# Mutating a minibinder against ribosomal protein uL10

The target, large ribosomal subunit protein uL10 from Candidatus Bipolaricaulota (possibly one domain of it): MPRQEKVAAVEDLRERLSRARAVVIVDYRGLSGPDVTALRRFVRKQGVELRVVKNTLTRIAASEAGLKGFPTNLTGTNALLMGEGDPAVPFRVARECARRYPQLKVKAGVFDDLPVSAEEADWYATLPTREELLGRLAGALAGPIRGLAVALSGVTRKFAVALSEVQKKKGAEG

The starting design, a 63-residue minibinder: NLEREIRRIKEELLELRFYILVYLYLYVKHNGNGEGSRRAREEIRRAIREVIREMREVEREEQ

Predicted starting complex, target first:
């Protein structure tokens, strides 16, 4: 029978995870106590909560929260960066934390309910604002990139990019 | 050279496709709650996974 303290800890974490729009899992080994305190203060200013967690309790809490894409194989030392606002924010914040403290490693995350590997985290951290994306799209359509893509594909559509993908895969002997 | 420029264009278009799909996913999830929304989200999820797979292959070839 689990102790009342473990039950309460799981329920508290479950409630926090159920409200989260994104969760980033980080390894914080090598950071001093003052470093962790400074990080906690920094992420709070960005609307993100940093919480050091026990892996077994976190697995239970994530399962009970119905958090799809949360990794089931947590190992080692973990903390969670959790946010309720824009789901890109915890990823941006995690990237900045890792820049300030290189010992901090991003291990995985969940963007809304999409699973995110450590290698993919930077893609979500660099997600442009809507205005920035529209500007990039306008530039790509107006510039030499559009002209060359049209020449190769004949039509400027997302599916023309998919055809280029197939072509490159056939050319790779690996 | 031309091959390098074509590769650069493919990478930029792939990156843009990823960003558009993520925003589309968020939009559909925020603005729908029926079976149609669920099916659309599943399709977008698959498209995101395929874009990520393609990005990994491009990165591997760059080594």
């Amino acid at each position: 029978m689990p102790r009342q303290e473990k039950v309460a800890a799981v329920e508290d974490l479950r409630e926090r995870l159920s409200r989260a729009r994104a969760v980033v899992i980080v390894d914080y080994r090598g950071l001093s106590g003052p470093d962790v305190t400074a990080l906690r203060r920094f992420v709070r200013k960005q609307g993100v909560e940093l919480r050091v967690v026990k892996n077994t309790l976190t697995r239970i809490a994530a399962s009970e929260a119905g958090l799809k894409g949360f990794p089931t194989n947590l190992t080692g030392t973990n903390a969670l960066l959790m946010g309720e606002g824009d789901p890109a924010v915890p990823f941006r914040v995690a990237r900045e934390c890792a820049r300030r403290y290189p010992q901090l490693k991003v291990k995985a995350g969940v963007f809304d309910d999409l699973p995110v590997s450590a290698e993919e985290a930077d893609w979500y951290a660099t997600l442009p604002t809507r205005e920035e994306l529209l500007g990039r799209l306008a530039g790509a359509l107006a510039g030499p990139i559009r002209g060359l893509a049209v020449a190769l594909s004949g039509v400027t559509r997302k599916f023309a990019v998919a055809l280029s993908e197939v072509q490159k895969k056939k050319g790779a002997e690996g | 050279n031309l091959e390098r420029e074509i590769r650069r264009i493919k990478e930029e278009l792939l990156e843009l496709r990823f960003y558009i799909l993520v925003y589309l996913y968020l939009y559909v999830k925020h603005n729908g709650n029926g079976e149609g929304s669920r099916r659309a989200r599943e399709e977008i999820r698959r498209a995101i996974r395929e874009v990520i797979r393609e990005m990994r292959e491009v990165e591997r070839e760059e080594q």

The site ran from the target's Phe111 and Leu114, on strands flanking the acidic Asp112–Asp113 loop, across helical Glu120, Trp123 and Tyr124, through the Leu127–Pro128 loop to helical Leu133, Arg136 and Leu137. The binder's first helix made most of the contacts, while its second reached Leu114, Glu120 and Trp123.

Every structure and binding outcome here was computed, not measured. All mutations were in the binder, and each mutant was built on the baseline, the best design up to that point.

1. Think of p.Ile9Lys with p.Glu57Asp as neutral for predicted binding. Ile9, in the first helix, had only grazed the target's Pro144, and lysine found no steady partner. Position 57, in the second, had none with either acid. The pose shifted, but the baseline stayed.

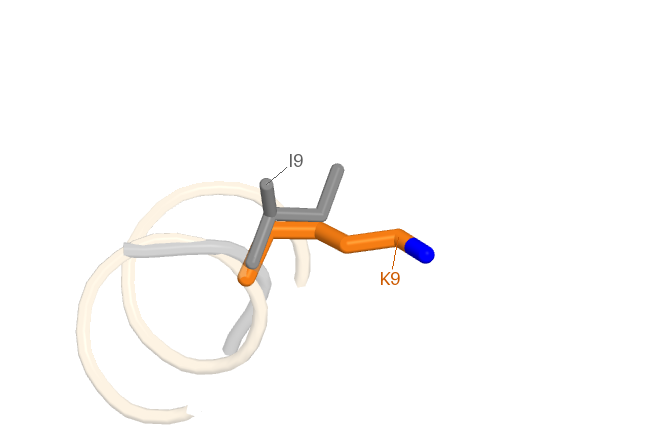
p.Ile9Lys with the old binder overlaid on the new pose, old side chain gray and new orange; target residues, blue in close-ups, are too distant to appear. Dashes in these pictures mark polar contacts in a single prediction; the text goes by what most predictions agree on, which may be fewer bonds.

2. Judged against the baseline, p.Glu5Thr with p.Tyr25Lys diminished predicted binding. Tyr25 had hydrogen-bonded to the target's Asp113 and rested on Leu114. Lysine kept Leu114 and formed salt bridges with Asp112 and Asp113 in a shifted pose, while position 5 stayed out of contact. A flexible charge may have been a poor substitute for a rigid ring, even beside an acidic loop.

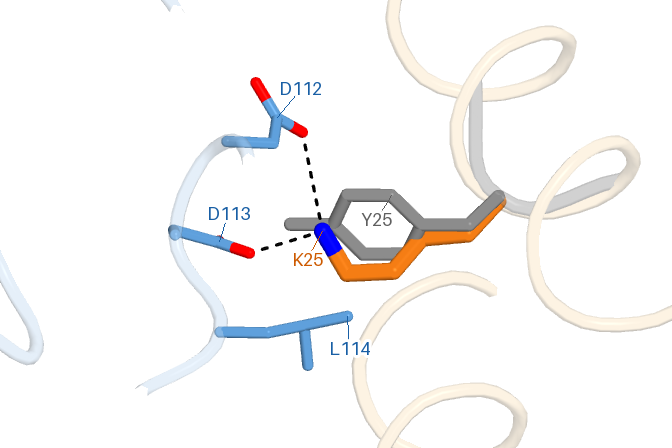
p.Tyr25Lys beside the target's Asp112, Asp113 and Leu114, with the old binder overlaid.

3. Where p.Tyr27Asp and p.Glu59Lys were made, predicted affinity climbed sharply. Tyr27, in the first helix, had lacked a steady partner, whereas aspartate formed a salt bridge with the target's Arg130. Position 59 only brushed Trp123 before and after. The pose moved, and the binder's Arg56 gained contacts with the target's Ser117 and Glu120. The new charge pair was a plausible cause, though not isolated. Both mutations entered the baseline.

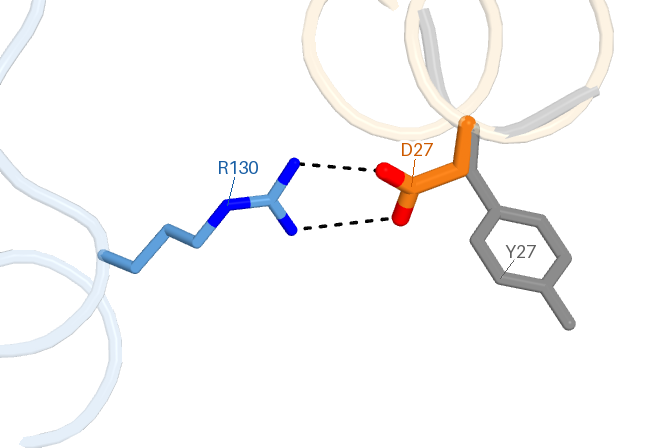
p.Tyr27Asp and the target's Arg130, with the old binder overlaid.

4. With p.Ala40Leu and p.Ile48Phe applied to the second helix, modelled binding was reduced. Position 40 remained off the interface. Ile48 had skimmed the target's Leu114 and Tyr124, and phenylalanine settled against Leu114. However, the binder's Arg45 lost Leu114, and Arg56 lost its Ser117 hydrogen bond and its packing against Glu120. The ring may have crowded this edge.

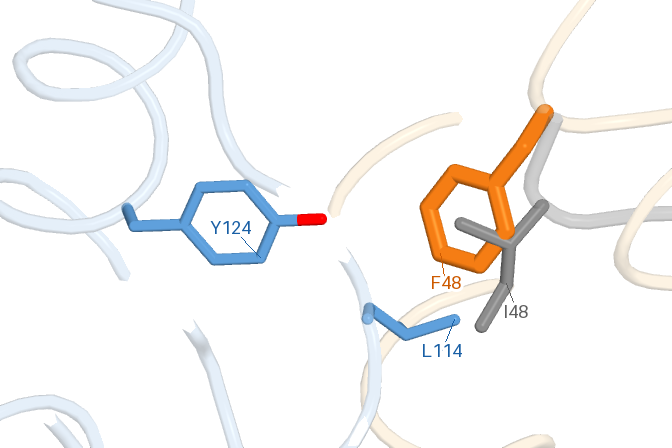
p.Ile48Phe near the target's Leu114 and Tyr124.

5. If p.Tyr19Phe and p.Asn31Met were made, the prediction went, binding would improve. Tyr19 had hydrogen-bonded to the target's Thr126 and lain against Leu127, Pro128 and Leu133. Phenylalanine, lacking the hydroxyl, packed against all of these in a shifted pose, so this mostly nonpolar patch apparently did not need the hydrogen bond. Met31 gave up asparagine's faint touch on the target's Lys170. Both mutations were carried forward.

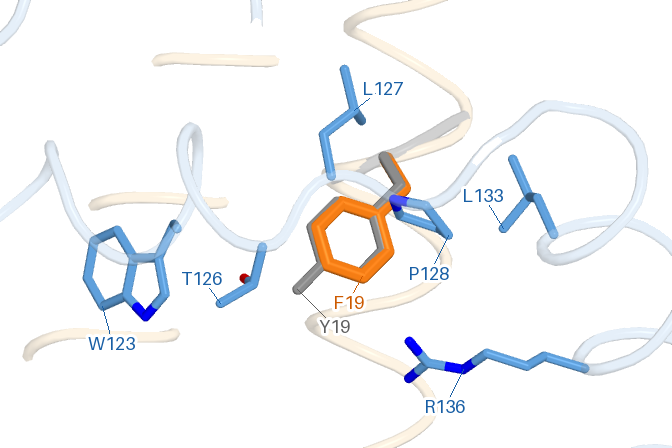
p.Tyr19Phe among the target's Thr126, Leu127, Pro128 and Leu133, with the old binder overlaid.

6. Think of p.Leu2Arg, p.Arg41Glu, p.Met55Tyr and p.Arg56Lys together as a major downgrade to predicted binding. Arg56 had bridged the target's Glu119 and Glu120, but lysine reached only Glu119, perhaps because it lacks arginine's broad charged head. Tyr55 leaned on Trp123 as methionine had, and positions 2 and 41 had no steady partners. The pose shifted, and the binder's Tyr25 let go of Asp113.

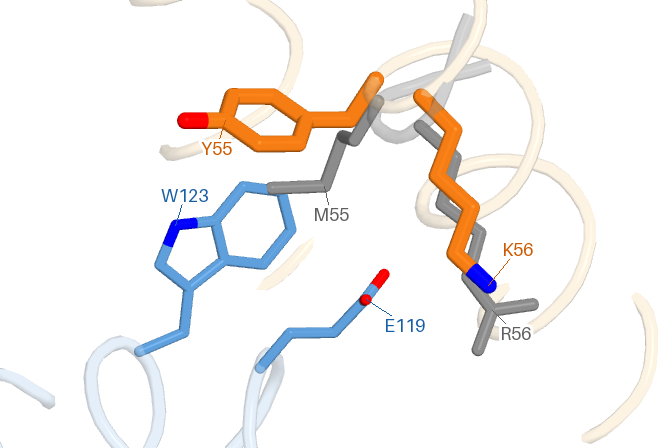
p.Arg56Lys and p.Met55Tyr by the target's Glu119 and Trp123, with the old binder overlaid.

7. Against the baseline, p.Ile6Asn, p.Phe18Leu, p.Asp27Leu and p.Arg56Gln greatly diminished predicted binding. No reliable pose emerged, so the new contacts were unknown. Ile6 had been off the interface, but Phe18 had covered the target's Trp123 and Tyr124, Asp27 had paired with Arg130, and Arg56 with Glu119 and Glu120. Losing a ring and both charges at once was probably too much.

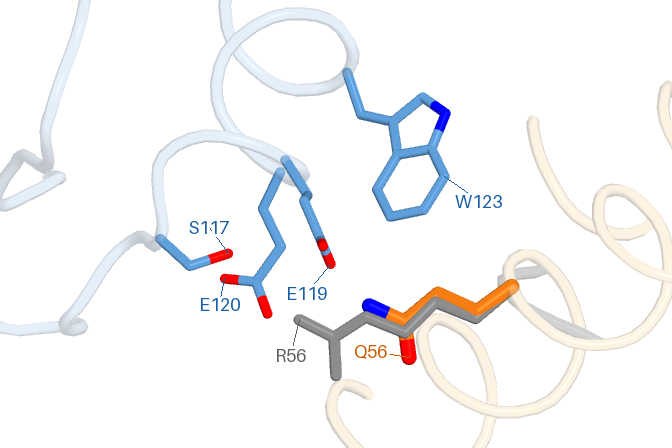
p.Arg56Gln laid onto the earlier design's pose, near the target's Glu119, Glu120 and Trp123.

8. Where p.Leu13Trp and p.Ile52Phe were made, predicted affinity was preserved. Leu13 had scarcely reached the target's Ala140, while tryptophan lay against Leu137 and Leu141. Phe52 kept isoleucine's contacts with Glu120 and Trp123. Other packing appeared, but the binder's Arg56 lost its Glu120 salt bridge, so gains and losses may have cancelled. Neither mutation was kept.

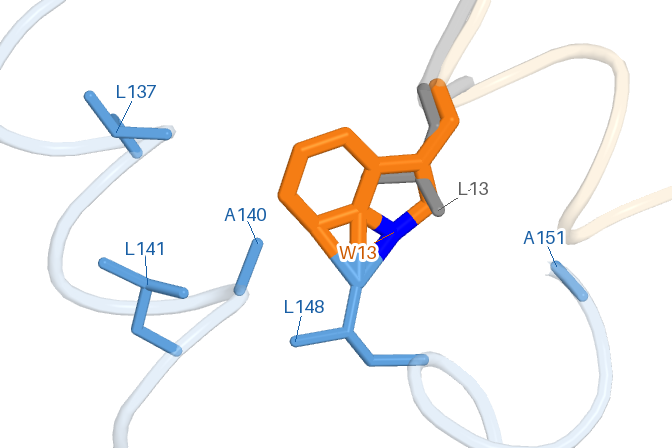
p.Leu13Trp beside the target's Leu137, Ala140 and Leu141.

9. With p.Phe19Ile and p.Ile20Thr applied, binding was expected to weaken. Ile19 held the target's Leu127, Pro128 and Leu133 but lost Thr126. Ile20 had sat against Leu133 and Leu137, whereas threonine only grazed Leu133. The binder's Val22 and Tyr23 also lost hydrophobic contacts. Shrinking adjacent side chains together seemed to loosen the center of the interface.

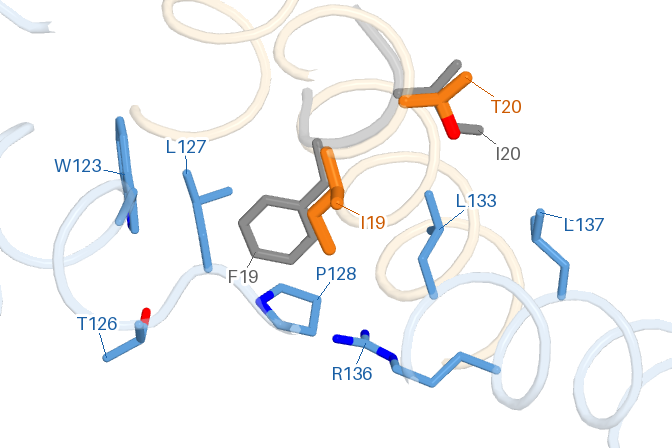
p.Phe19Ile and p.Ile20Thr facing the target's Thr126, Leu127, Pro128, Leu133 and Leu137.

10. If p.Leu16Thr and p.Tyr23Glu were made, modelled binding would be severely compromised. Tyr23 had packed against the target's Leu127, Arg130 and Leu133 and hydrogen-bonded to the Pro128 backbone. In the shifted pose, glutamate kept Leu133 and formed a salt bridge with Arg130, but lost the rest. Thr16 gave up leucine's contact with Arg136 and merely brushed Leu137. The added charge pair apparently could not offset the lost fit.

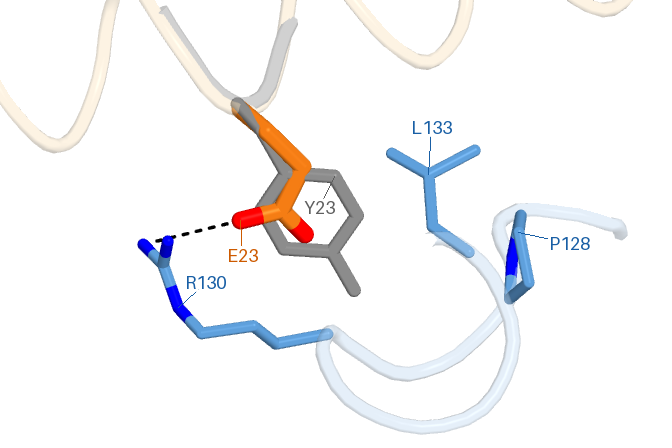
p.Tyr23Glu near the target's Pro128, Arg130 and Leu133, with the old binder overlaid.

11. Think of p.Ile6Pro, p.Leu16Trp, p.Leu26Ile and p.Arg56Gln as a steep downgrade to predicted binding. As the pose shifted, position 16 traded the target's Arg136 for Ala140. Leu26 had touched Pro87, Phe111 and Asp112, but isoleucine kept only Phe111. Uncharged Gln56 lost the glutamate salt bridges. Pro6 made no steady contact, though proline can disrupt a helix. Any of these could have contributed.

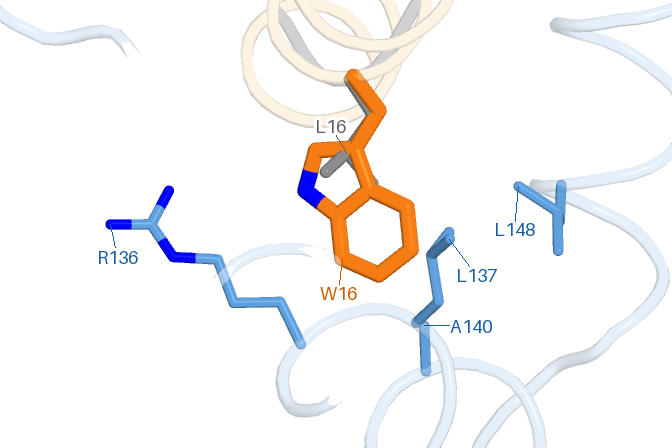
p.Leu16Trp by the target's Arg136, Leu137 and Ala140, with the old binder overlaid.

12. Judged against the baseline, p.Glu12Ala with p.Arg41Leu conferred no real change in predicted binding. Glu12, in the first helix, had been at the fringe of the target's Arg136 and Ala140, and alanine lost that light contact. Position 41 had no steady partner either way. The baseline stood.

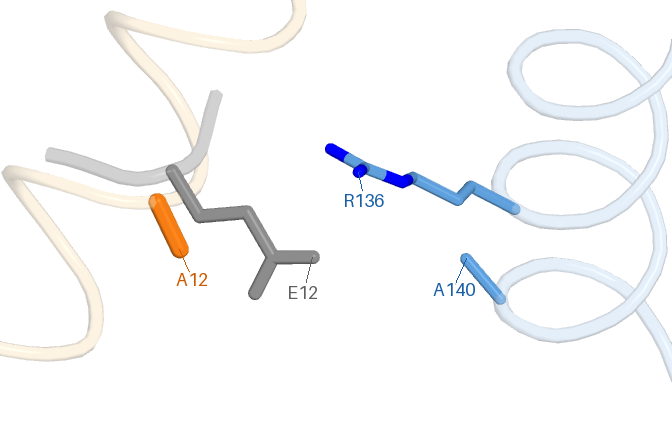
p.Glu12Ala near the target's Arg136 and Ala140.

13. Where p.Asp27Glu, p.His30Tyr, p.Met55Trp and p.Arg56His were made, predicted affinity fell steeply. Glu27 retained the salt bridge to the target's Arg130, Trp55 still met Trp123, and position 30 stayed clear. Histidine at 56, shorter and mostly uncharged, touched Glu119 without bridging either glutamate. The pose moved, and the binder's Tyr23, Tyr25 and Leu26 all shed contacts. Arg56 was again a suspect, though never changed alone.

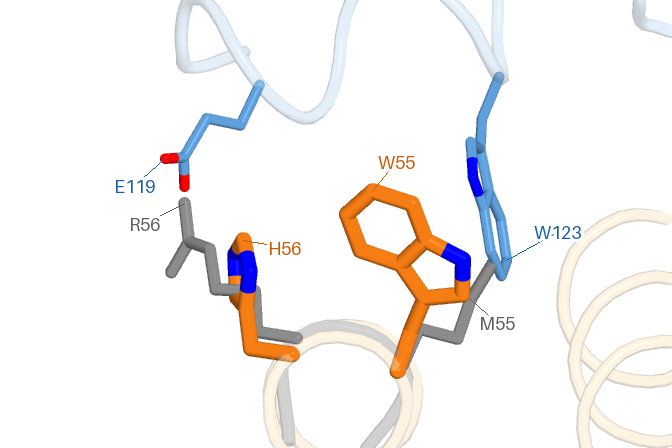
p.Arg56His and p.Met55Trp by the target's Glu119 and Trp123, with the old binder overlaid.

14. With p.Leu2His, p.Leu13Ala, p.Tyr23Ser and p.Tyr25Arg applied, modelled binding was greatly reduced. Ser23 kept only a trace of tyrosine's contacts, at the target's Leu133. Arg25 stayed on Leu114 and swapped the Asp113 hydrogen bond for a salt bridge. In the shifted pose, position 13 moved from the edge of Ala140 to Ala151, while position 2 remained free. The result fitted earlier hints that the tyrosine rings mattered.

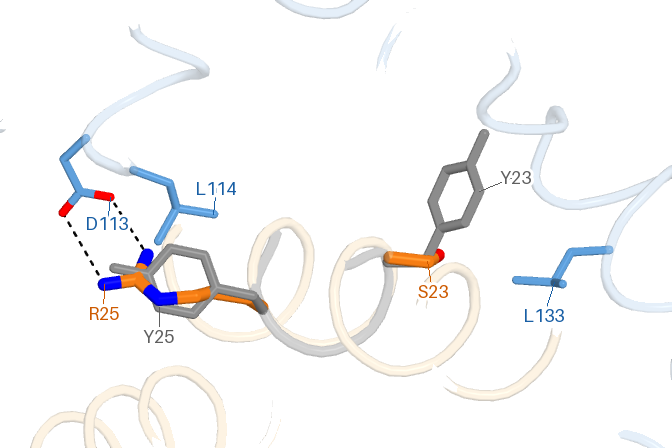
p.Tyr23Ser and p.Tyr25Arg with the target's Asp113, Leu114 and Leu133, old binder overlaid.

15. If p.Glu15Ile, p.Phe19Glu, p.Leu26His and p.Ile48Leu were made, binding was predicted to suffer. Ile15 lost the salt bridge to the target's Arg136. Glu19 took it over but left Thr126, and placed a charge against nonpolar Leu127, Pro128 and Leu133, which was probably costly. His26 hydrogen-bonded to Asp112 but lost Phe111, and Leu48 pressed closer to Leu114. The pose shifted, and the binder's Lys29 lost its Asp112 salt bridge.

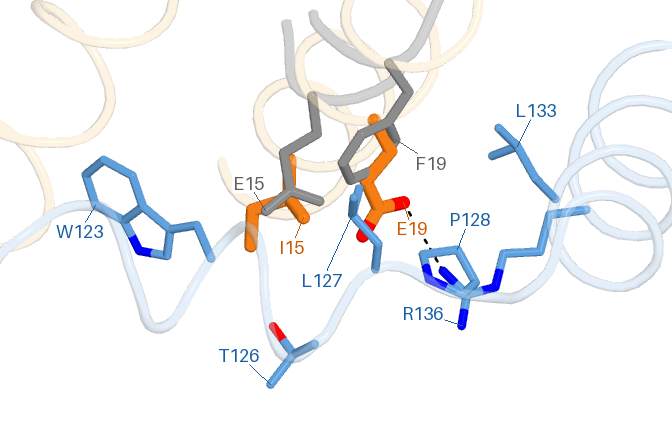
p.Phe19Glu and p.Glu15Ile near the target's Leu127, Pro128, Leu133 and Arg136.

16. Think of p.Ile9Leu with p.Asp27Tyr as a downgrade to predicted binding. Restoring the original tyrosine removed the salt bridge to the target's Arg130, and the pose shifted. Position 9 had no steady partner before or after, which strengthened the case for an acid at 27.

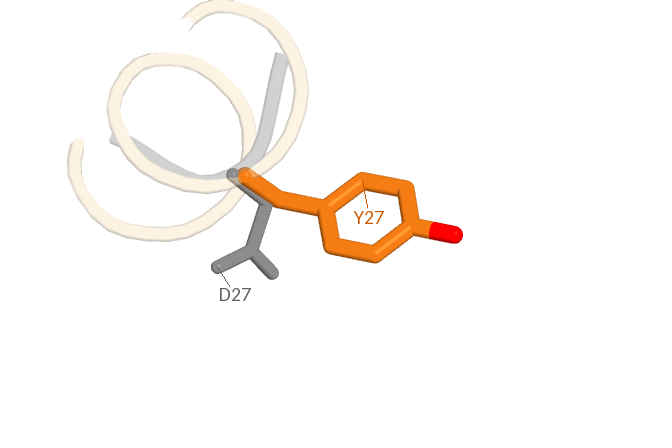
p.Asp27Tyr with the old binder overlaid and no target residue close enough to draw.

17. Judged against the baseline, p.Arg4Glu, p.Ile20Thr, p.Val22Ile and p.Ile52Leu improved predicted binding. Val22 had touched the target's Phe111 and Leu127, and the slightly larger isoleucine also reached Tyr124, perhaps filling that hydrophobic patch better. Leu52 kept Glu120 and Trp123, and position 4 stayed out of contact. Thr20 loosened its hold on Leu133 and Leu137, as in mutant 9, but was tolerated in this company. Elsewhere, the binder's Ile9 gained Pro144 and Arg56 lost its Glu119 salt bridge. The whole set joined the baseline.

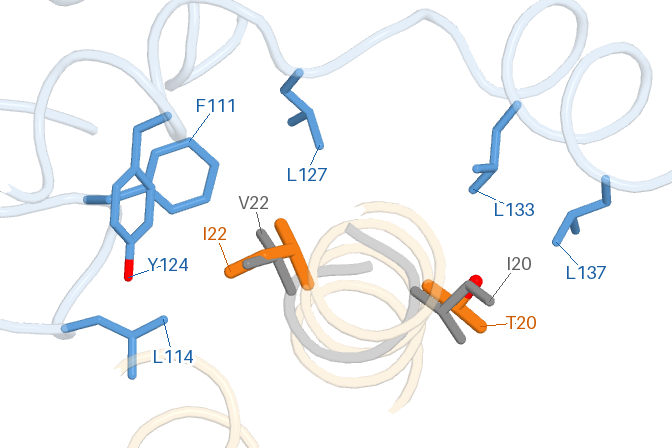
p.Val22Ile and p.Ile20Thr against the target's Phe111, Tyr124, Leu127, Leu133 and Leu137.

18. Where p.Glu43Ala and p.Glu54Gln were made, predicted affinity held steady. Neither second-helix position had a lasting target contact before or after, so these charges seemed dispensable. The baseline was unchanged.

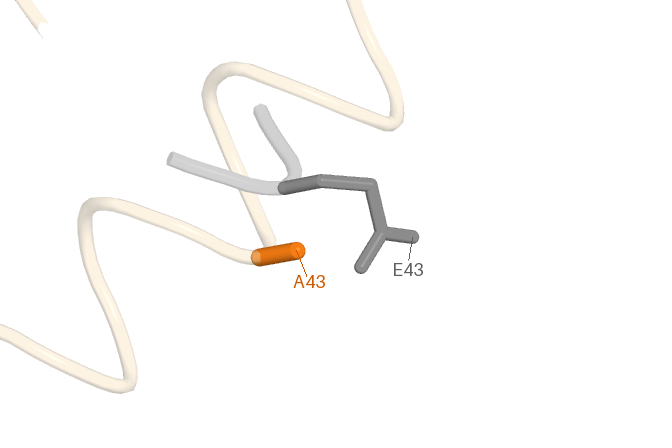
p.Glu43Ala, with no target residue near enough to show.

The best design overall was mutant 17: NLEEEIRRIKEELLELRFFTLIYLYLDVKHMGNGEGSRRAREEIRRAIREVLREMREVKREEQ

It carried p.Arg4Glu, p.Tyr19Phe, p.Ile20Thr, p.Val22Ile, p.Tyr27Asp, p.Asn31Met, p.Ile52Leu and p.Glu59Lys. Its predicted binding was far better than the starting design's, and its interface was modelled with confidence.

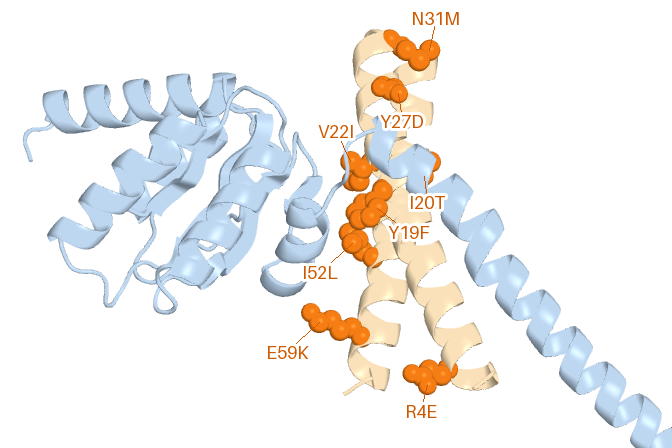
The final complex, target pale blue and binder pale orange, with side chains that differ from the start as orange spheres.

So what did this target want? Mutations always came in groups, so each preference is an inference. The predictions favored a hydrophobic center on the binder's first helix: Phe18 on the target's Trp123 and Tyr124, Phe19 over Thr126, Leu127, Pro128 and Leu133, Ile22 and Leu26 against Phe111, and Leu16 along Arg136 and Leu137. They favored tyrosines at 23 and 25, combining packing with hydrogen bonds to the target's Pro128 backbone and Asp113. On the second helix, Leu52 and Met55 covered the target's Trp123.

Around that center, the predictions favored complementary charges: binder Asp27 for target Arg130, Glu15 for Arg136, Lys29 and Arg45 for the Asp112–Asp113 loop, and Arg56 and Arg60 for Glu120 and Glu119. They disfavored designs that replaced Arg56, even with lysine, put an aromatic ring at 48 or 55, or traded the rings at 19, 23 and 25 for small or charged side chains, even when a new salt bridge resulted.